# Nanobody variants against a DUF1036 domain-containing protein

The surface this nanobody covers is built from strands rich in aromatic side chains, together with several largely polar loops and a short stretch of helix. It belongs to a DUF1036 domain-containing protein from Pseudomonadota, and the sequence here may be a single domain of that protein.

Target sequence: MRRFLILLATLSIVYAPNAAQAWFKFRNKTSATVWVSFLWYSPGCSDGGDWTKKGWWKLEPGQIKTVFGGDLQSVNTYYYYYAESSDGTKWSGPFNICVPPSAYEWCINTCCSPTCRTVGFREKYIGSYNNYTVNLVK

Starting nanobody (VHH): QVQLQESGGGLVQPGGSLRLSCAASGFTFSDYPMSWVRQAPGEGREWVSSINPNGRYSYYADSVKGRFTIARDNVKNTLYLLMDSLKSDDTAVYYCARITFADYERSWGQGTQVTVSS

The two are predicted to dock like this:
């Protein structure tokens, strides 16, 4: 009984990363200002959807910001983002999502009229990583 | 090519139990977080439970917490929902799904019917 309990505790420590050090980050490697919106799986969100979208993180050239804390694997292996720069560059994909012009944190089905717009989020597969950085390059 | 086949539904009395199964093929099952959703007649789809790729973390809607257990077998490529203390409000068609935004927005298959007699 003691040997089994010790083994289980040891295995738990090895496979349970420190949540205070887990993160999802964006680094702006361009010469323009970039704004980022981020989407993650959040089951049971209050508007009947199971995803949360949040923005906008403003990143000056060279800046890095943490957009999500905690163990990434305990949430999902797929994360989603949209970014746009002051020079008109976009980091986009096929997932059309309603976003406001100002800072927000909403469930996926929440939208506004008339100031919201639809932008295309892109998918990011993080494999087995508990920490992940997206480098935004032109 | 992604295929998910639900089974194990049926007619059960209140307080009864069922085990639902979801057989997966056409993709690397162990790479994906999975979910159960349900839809009662004339209602929208309701999220029930989710489990991460390696099975270490599971999540439940408040309405089923303490009564339902999600599990996966990555060797058999099968997702399960163990349902205990069933109520009439649990009557629905139950579907399994991969947790990606694209799959969550797609049309649902046939599912498996659970009916809890009133």
């Amino acid at each position: 009984m003691r040997r089994f309990l010790i083994l289980l505790a040891t295995l738990s420590i090895v496979y349970a990363p420190n949540a205070a050090q887990a993160w999802f980050k964006f680094r702006n490697k361009t010469s323009a200002t970039v704004w980022v919106s981020f989407l993650w799986y959040s089951p049971g969100c209050s508007d009947g959807g199971d995803w949360t979208k949040k923005g906008w993180w403003k990143l000056e050239p060279g800046q890095i910001k943490t957009v999500f804390g905690g163990d990434l694997q305990s949430v999902n292996t797929y994360y989603y983002y949209y970014a746009e720069s002051s020079d008109g560059t976009k980091w986009s994909g096929p997932f059309n999502i309603c976003v406001p012009p100002s800072a927000y944190e909403w469930c996926i089905n929440t939208c506004c009229s008339p100031t919201c717009r639809t932008v295309g989020f892109r998918e990011k597969y993080i494999g087995s990583y508990n920490n992940y950085t997206v480098n935004l390059v032109k | 090519q992604v295929q998910l086949q639900e089974s194990g539904g049926g007619l059960v009395q209140p307080g009864g139990s069922l085990r639902l199964s979801c057989a997966a093929s056409g993709f690397t099952f162990s790479d994906y977080p999975m979910s159960w959703v349900r839809q009662a007649p004339g209602e929208g789809r309701e999220w029930v439970s989710s489990i991460n790729p390696n099975g270490r973390y599971s999540y439940y809607a408040d309405s089923v917490k303490g009564r339902f257990t999600i599990a996966r077998d990555n060797v058999k490529n099968t997702l399960y929902l163990l349902m205990d203390s069933l109520k009439s409000d649990d009557t629905a068609v139950y579907y399994c799904a991969r947790i990606t935004f694209a799959d969550y927005e797609r049309s649902w298959g046939q599912g498996t019917q659970v009916t809890v007699s009133s």

All structures are computed, and every statement about binding is a prediction drawn from a modelled interface rather than a measurement. Residues are numbered sequentially along each chain, without an antibody numbering scheme. Each mutant is made from, and compared with, the parent sequence, meaning the best design up to that point.

## 1. I99V/A102G

In the binder's CDR3, Ile99 rests against target Tyr41 and Trp51, and Ala102 against target Phe95. Shortening both leaves predicted affinity about the same, and the parent sequence stays. Val99 keeps only Tyr41, while Gly102 has no steady partner. Other contacts rearrange, and gains such as a hydrogen bond from binder Asn52 to the backbone of target Gln73 may offset the losses.

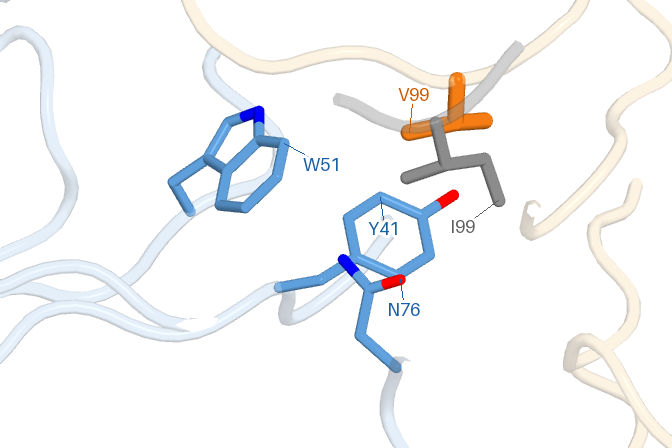
I99V, with the old side chain in gray, the new one in orange, and target Tyr41, Trp51 and Asn76 in blue. Only one of the repeated predictions is pictured each time, with dashes for its possible hydrogen bonds; the text goes by what most predictions agree on, which may be fewer bonds.

## 2. F101L

Phe101 of CDR3 sits among target Leu39, Trp51, Tyr80, Phe95, Ile97 and Ile108, with a backbone hydrogen bond to Tyr80. Predicted affinity increases with leucine, and this mutant becomes the parent sequence. Leu101 gives up Ile97 and Ile108 but retains the other contacts. It may settle more easily into this hydrophobic pocket, though the contacts alone do not explain the gain.

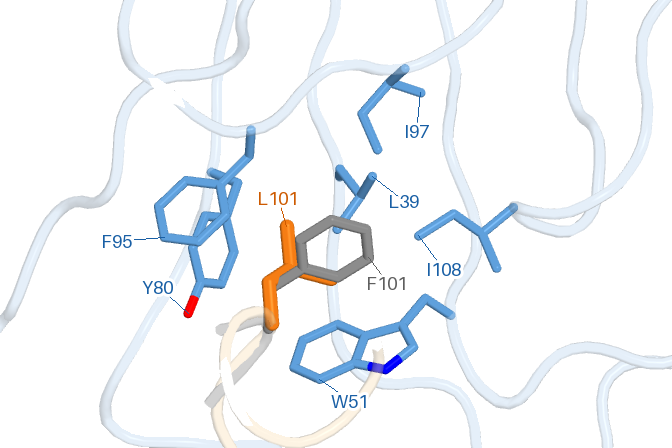
F101L among target Leu39, Trp51, Tyr80, Phe95, Ile97 and Ile108.

## 3. Y32V/I99V

Tyr32 of CDR1 lies against target Tyr78, while binder Ile99 touches target Tyr41 and Trp51 and makes a backbone hydrogen bond to Asn76. Valine at both positions is predicted to be harmless but no improvement, so neither is kept. Val32 only grazes target Thr77 and Tyr78, whereas Val99 preserves the isoleucine's contacts. An aromatic ring at position 32 seems dispensable in this setting.

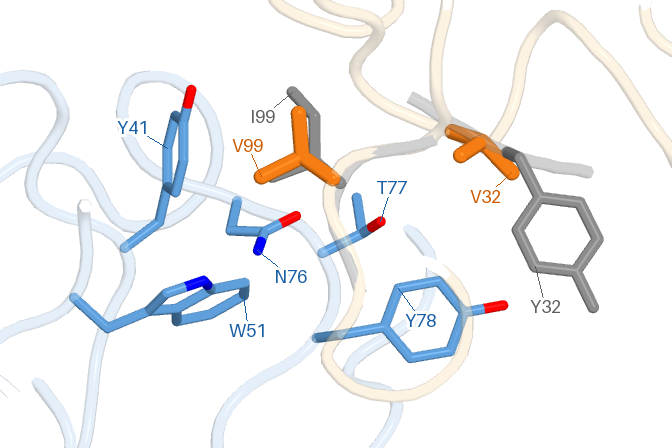
Y32V/I99V beside target Tyr41, Trp51, Asn76, Thr77 and Tyr78.

## 4. L101K

Lysine replaces binder Leu101 in the pocket formed by target Leu39, Trp51, Tyr80 and Phe95. The modelled interaction gets weaker, and leucine stays. Lys101 reaches all the same residues, adds target Ile108 and keeps the backbone hydrogen bond. The likely cost is placing a charged amine in nonpolar surroundings with no acidic partner.

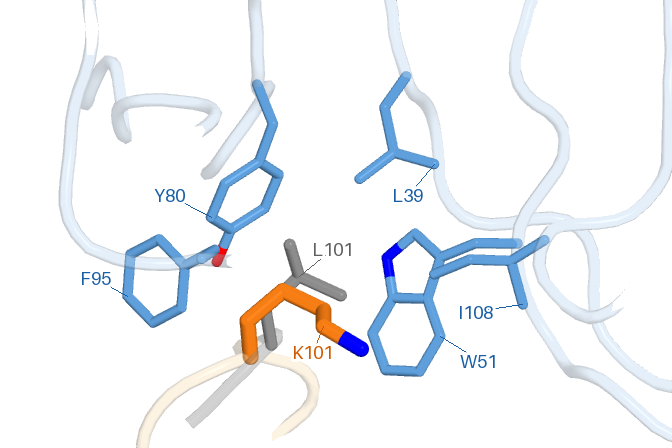
L101K with target Leu39, Trp51, Tyr80, Phe95 and Ile108.

## 5. Y59K/L101N

This mutant changes CDR2 Tyr59, which leans on target Ser74, along with binder Leu101 in the hydrophobic pocket. The predicted effect is strongly negative, and the pair is dropped. No reliable binding pose emerges, so new contacts cannot be assigned. A short, polar asparagine plausibly suits the pocket poorly, but its effect cannot be separated from that of Y59K.

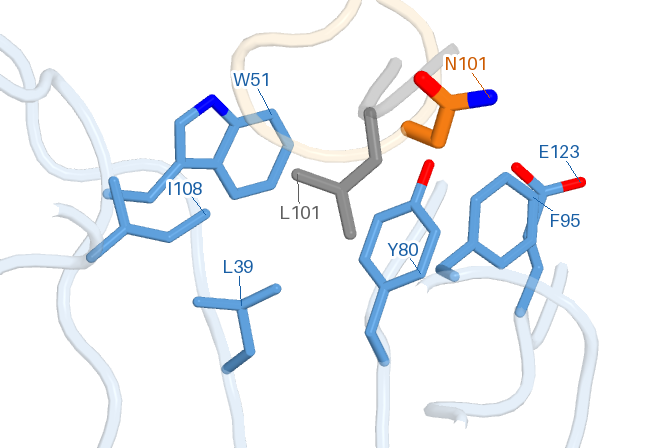
L101N with target Leu39, Trp51, Tyr80, Phe95, Ile108 and Glu123.

## 6. Y104D

Tyr104 of CDR3 contacts target Asp50 and Trp51. With aspartate there, predicted affinity is essentially unchanged, and the parent sequence stands. Asp104 makes no lasting contact. Binder Thr100 trades its packing against target Tyr78 for hydrogen bonds to Tyr80 and Glu123, and binder Ile99 loses its backbone bond to target Asn76. These changes may roughly cancel.

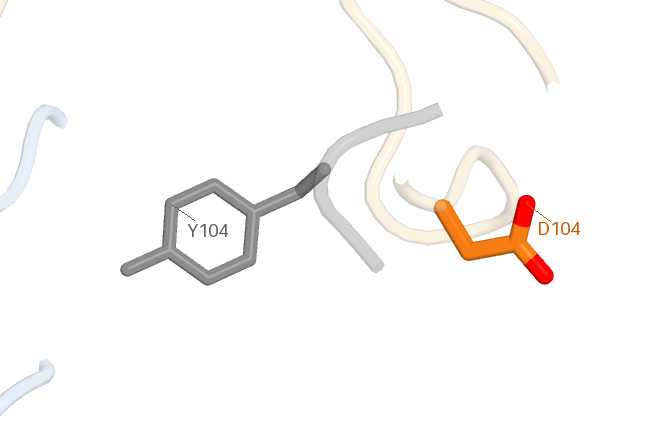
Y104D, with the old binder laid onto the new pose and no target residue near enough to draw.

## 7. L101Y

Tyrosine takes the place of binder Leu101, next to target Leu39, Trp51, Tyr80 and Phe95. The predicted effect is neutral, and leucine is retained. Tyr101 keeps those contacts and extends to target Ile97 and Ile108, as phenylalanine does, while binder Tyr104 picks up target Gly49. The pocket appears to accept a ring, so smaller size alone cannot explain leucine's advantage over phenylalanine.

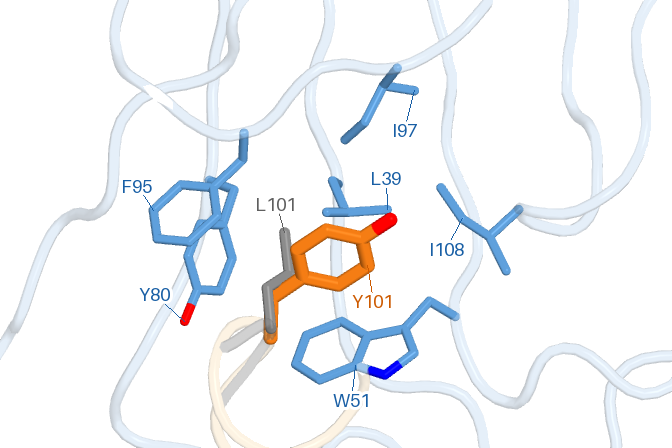
L101Y among target Leu39, Trp51, Tyr80, Phe95, Ile97 and Ile108.

## 8. P53H

Pro53 of CDR2, which rests on target Thr77, becomes histidine. Predicted affinity increases greatly, and the mutation joins the parent sequence. His53 makes only glancing contact with target Gln73 and Thr77 in this model, too little to account for so large a gain. Removing proline may relax the loop's backbone, and a polar ring may suit these polar neighbours.

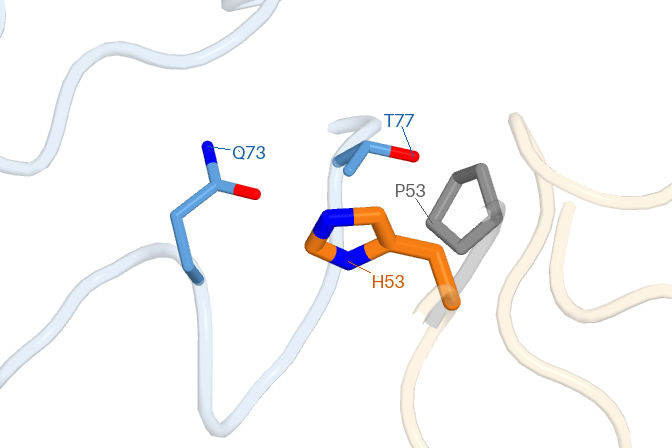
P53H next to target Gln73 and Thr77.

## 9. I99H

Histidine is substituted for binder Ile99, whose side chain meets target Tyr41 and Trp51. This is expected to reduce affinity and is not carried forward. His99 lies against target Tyr41 and Asn76 and keeps the backbone hydrogen bond, but leaves Trp51. A flat, polar ring probably fits these aromatic neighbours less well than a compact aliphatic group.

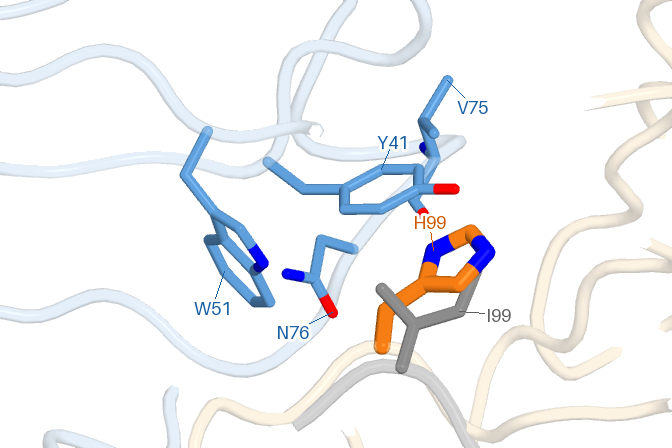
I99H with target Tyr41, Trp51, Val75 and Asn76.

## 10. Y57N/T100Y

Tyr57 of CDR2 hydrogen-bonds to target Asp71 and touches Ser74, while Thr100 of CDR3 sits against target Tyr78. Together the mutations are predicted to be harmful, and both are set aside. Asn57 is almost out of reach of the target. Tyr100 keeps Tyr78 and adds packing and a hydrogen bond with target Glu123.

Elsewhere, binder Trp47 loses its hydrogen bond to target Tyr41, and binder Tyr104 exchanges target Asp50 for Asn109. The losses may outweigh the gains, but neither mutation can be blamed alone.

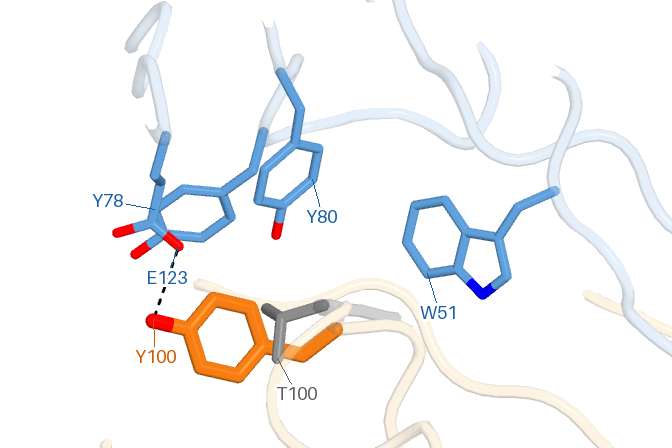
T100Y with target Trp51, Tyr78, Tyr80 and Glu123.

## 11. L101I

Binder Leu101, surrounded by target Leu39, Trp51, Tyr80 and Phe95, is exchanged for its isomer. Predicted affinity decreases, so the parent sequence keeps leucine. Ile101 has the same partners and the same backbone hydrogen bond, so the contacts offer no explanation. Branching at the beta carbon, next to the backbone, may fit this pocket less comfortably.

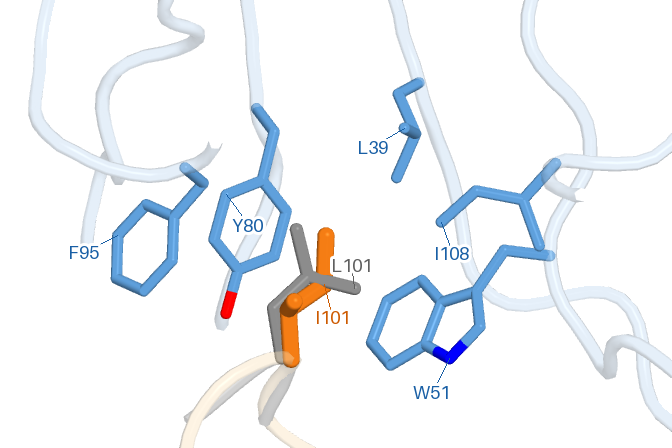
L101I with target Leu39, Trp51, Tyr80, Phe95 and Ile108.

## 12. I99N

This mutation puts a small amide where binder Ile99 meets target Tyr41 and Trp51. The result is a weaker modelled interaction, and isoleucine stays. Asn99 holds Tyr41 and the backbone bond to target Asn76 but loses Trp51. A new hydrogen bond from binder Ser35 to target Tyr41 apparently cannot make up for the loss of a branched, nonpolar side chain.

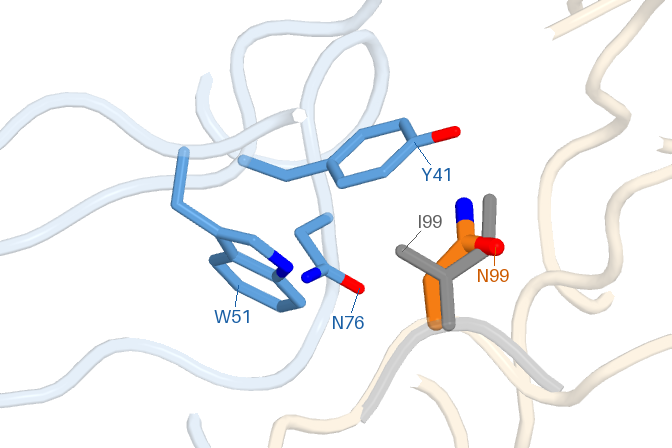
I99N beside target Tyr41, Trp51 and Asn76.

## 13. I99L

Leucine replaces binder Ile99 against target Tyr41 and Trp51, moving the side chain's branch one carbon outward. Predicted affinity decreases sharply, and the mutant is discarded. Leu99 keeps Tyr41 and the backbone bond but loses Trp51, while binder Tyr104 gains contacts with target Gly49, Ile108 and Asn109.

Mutant 1 also loses the Trp51 contact, with no net predicted penalty, so that loss is an incomplete explanation. The beta-branched shape shared by isoleucine and valine may matter more.

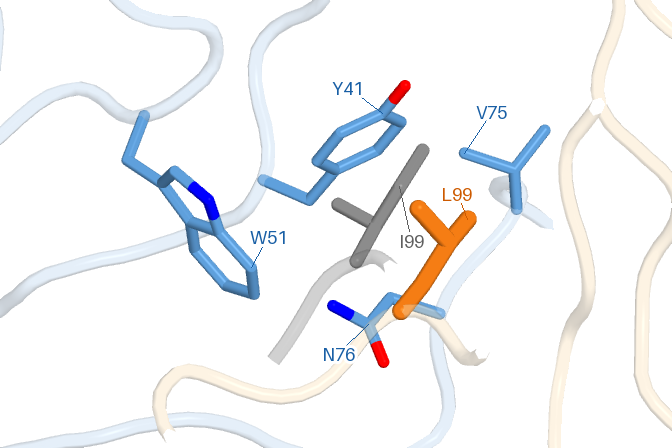
I99L with target Tyr41, Trp51, Val75 and Asn76.

## 14. Y59D

In the current parent sequence, binder Tyr59 hydrogen-bonds to the backbone of target Ser74. Aspartate is expected to leave affinity about where it is, and it is not adopted. Asp59 has no persistent contact with the target, which suggests that the tyrosine's hydrogen bond contributes little.

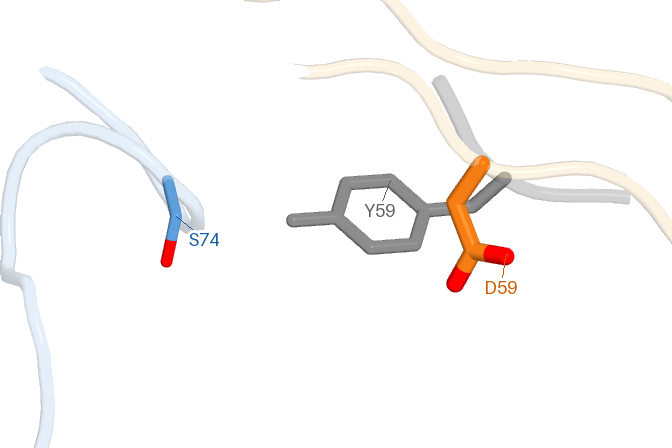
Y59D near target Ser74.

## 15. T100P

Binder Thr100, in contact with target Tyr78, becomes proline. The predicted effect is negative, and threonine is kept. Pro100 still touches Tyr78, but the nanobody shifts on the target. Binder Tyr32 loses its hold on Tyr78 as binder Asp31 and Pro33 gain contact with it, and binder Ala102 leaves target Phe95. Proline's constrained backbone may distort CDR3 between two closely fitted residues.

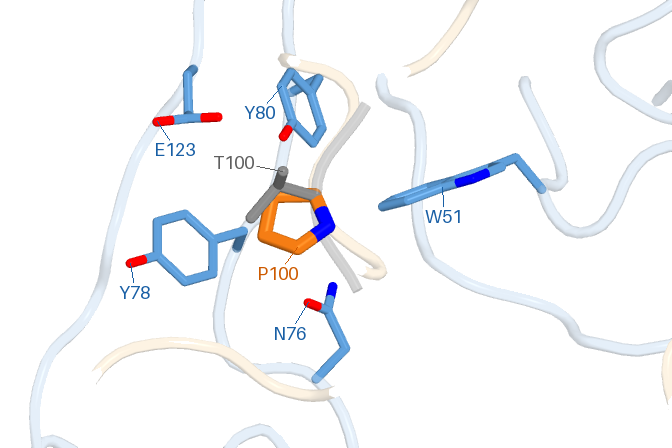
T100P with target Trp51, Asn76, Tyr78, Tyr80 and Glu123.

## 16. I99F/Y104V

Binder Ile99 and Tyr104 both touch target Tyr41 and Trp51, and Tyr104 also reaches target Asp50. Enlarging the first while shrinking the second is predicted to be very harmful, and the parent sequence is unchanged. The nanobody cannot be placed on the target with confidence. Crowding by Phe99 would agree with the other results at that position, but Y104V may share the responsibility.

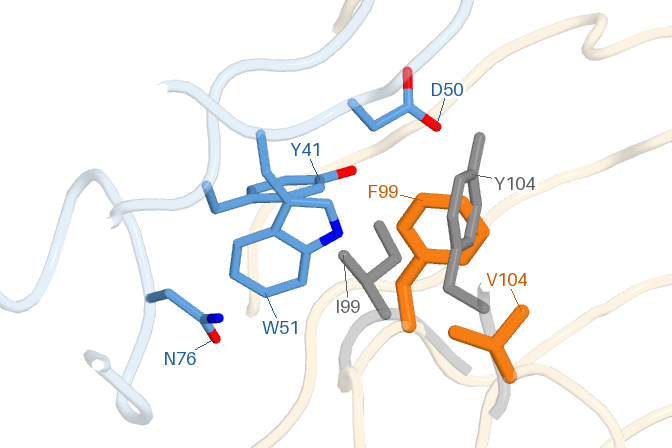
I99F/Y104V with target Tyr41, Asp50, Trp51 and Asn76.

## 17. P33G/I99V

Pro33 of CDR1 lies against target Asn76. Binder Ile99 bonds to the same residue through its backbone and touches target Tyr41 and Trp51. The two mutations are expected to enhance affinity, and both are carried forward. Gly33 only brushes target Asn76 and Thr77, while Val99 keeps the isoleucine's contacts and now also nestles against Asn76.

Removing proline may let the two loops settle around Asn76. However, neither mutation is tested alone, and the other pairs containing I99V are predicted to be neutral, so the credit goes to the combination.

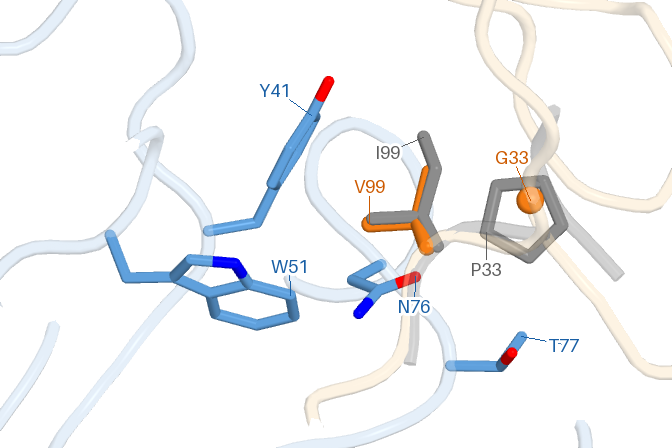
P33G/I99V beside target Tyr41, Trp51, Asn76 and Thr77.

## The final design

Mutant 17 ranks best overall. It carries P33G/P53H/I99V/F101L, and its predicted affinity is far higher than that of the starting nanobody.

Final sequence: QVQLQESGGGLVQPGGSLRLSCAASGFTFSDYGMSWVRQAPGEGREWVSSINHNGRYSYYADSVKGRFTIARDNVKNTLYLLMDSLKSDDTAVYYCARVTLADYERSWGQGTQVTVSS

The interface is modelled with confidence. CDR3 covers the target's hydrophobic patch, CDR1 meets target Thr77, Tyr78 and Tyr125, and CDR2 runs along target Asp71, Gln73 and Ser74. In this complex, binder His53 hydrogen-bonds to target Gln73 and rests against both it and Thr77.

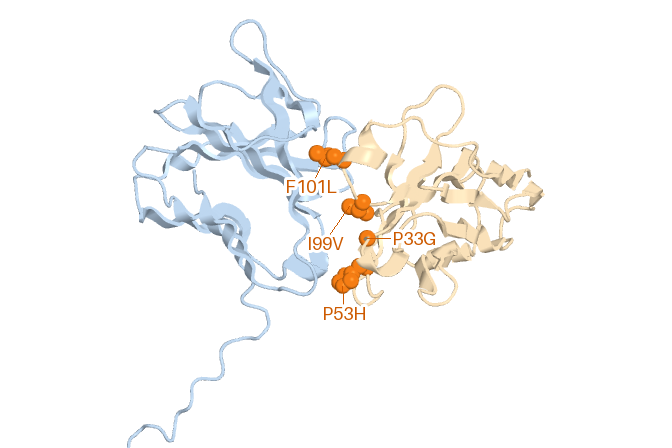
The final complex, with the target in pale blue, the binder in pale orange, and side chains that differ from the start as orange spheres.

## What this target wants from a binder

The predictions favor two nonpolar CDR3 side chains with distinct shapes, each accompanied by a backbone hydrogen bond. Position 99, against target Tyr41 and Trp51, does best with beta-branched valine or isoleucine. Position 101, among target Leu39, Trp51, Tyr80 and Phe95, does best with leucine, with tyrosine about equal. Leucine and isoleucine are not interchangeable at either site.

Along the target's polar stretch from Gln73 to Thr77, the models favor histidine over proline at binder position 53, and glycine at 33 when paired with valine at 99. Binder positions 32, 59, 102 and 104 look more tolerant, since each can give up contacts in at least one mutant with little predicted change.

The predictions argue against histidine, asparagine or leucine at 99, proline at 100, and lysine or isoleucine at 101. They also disfavor Y57N/T100Y and, more strongly, Y59K/L101N and I99F/Y104V. Across the series, side-chain shape and polarity appear to be better guides to predicted affinity than added contacts.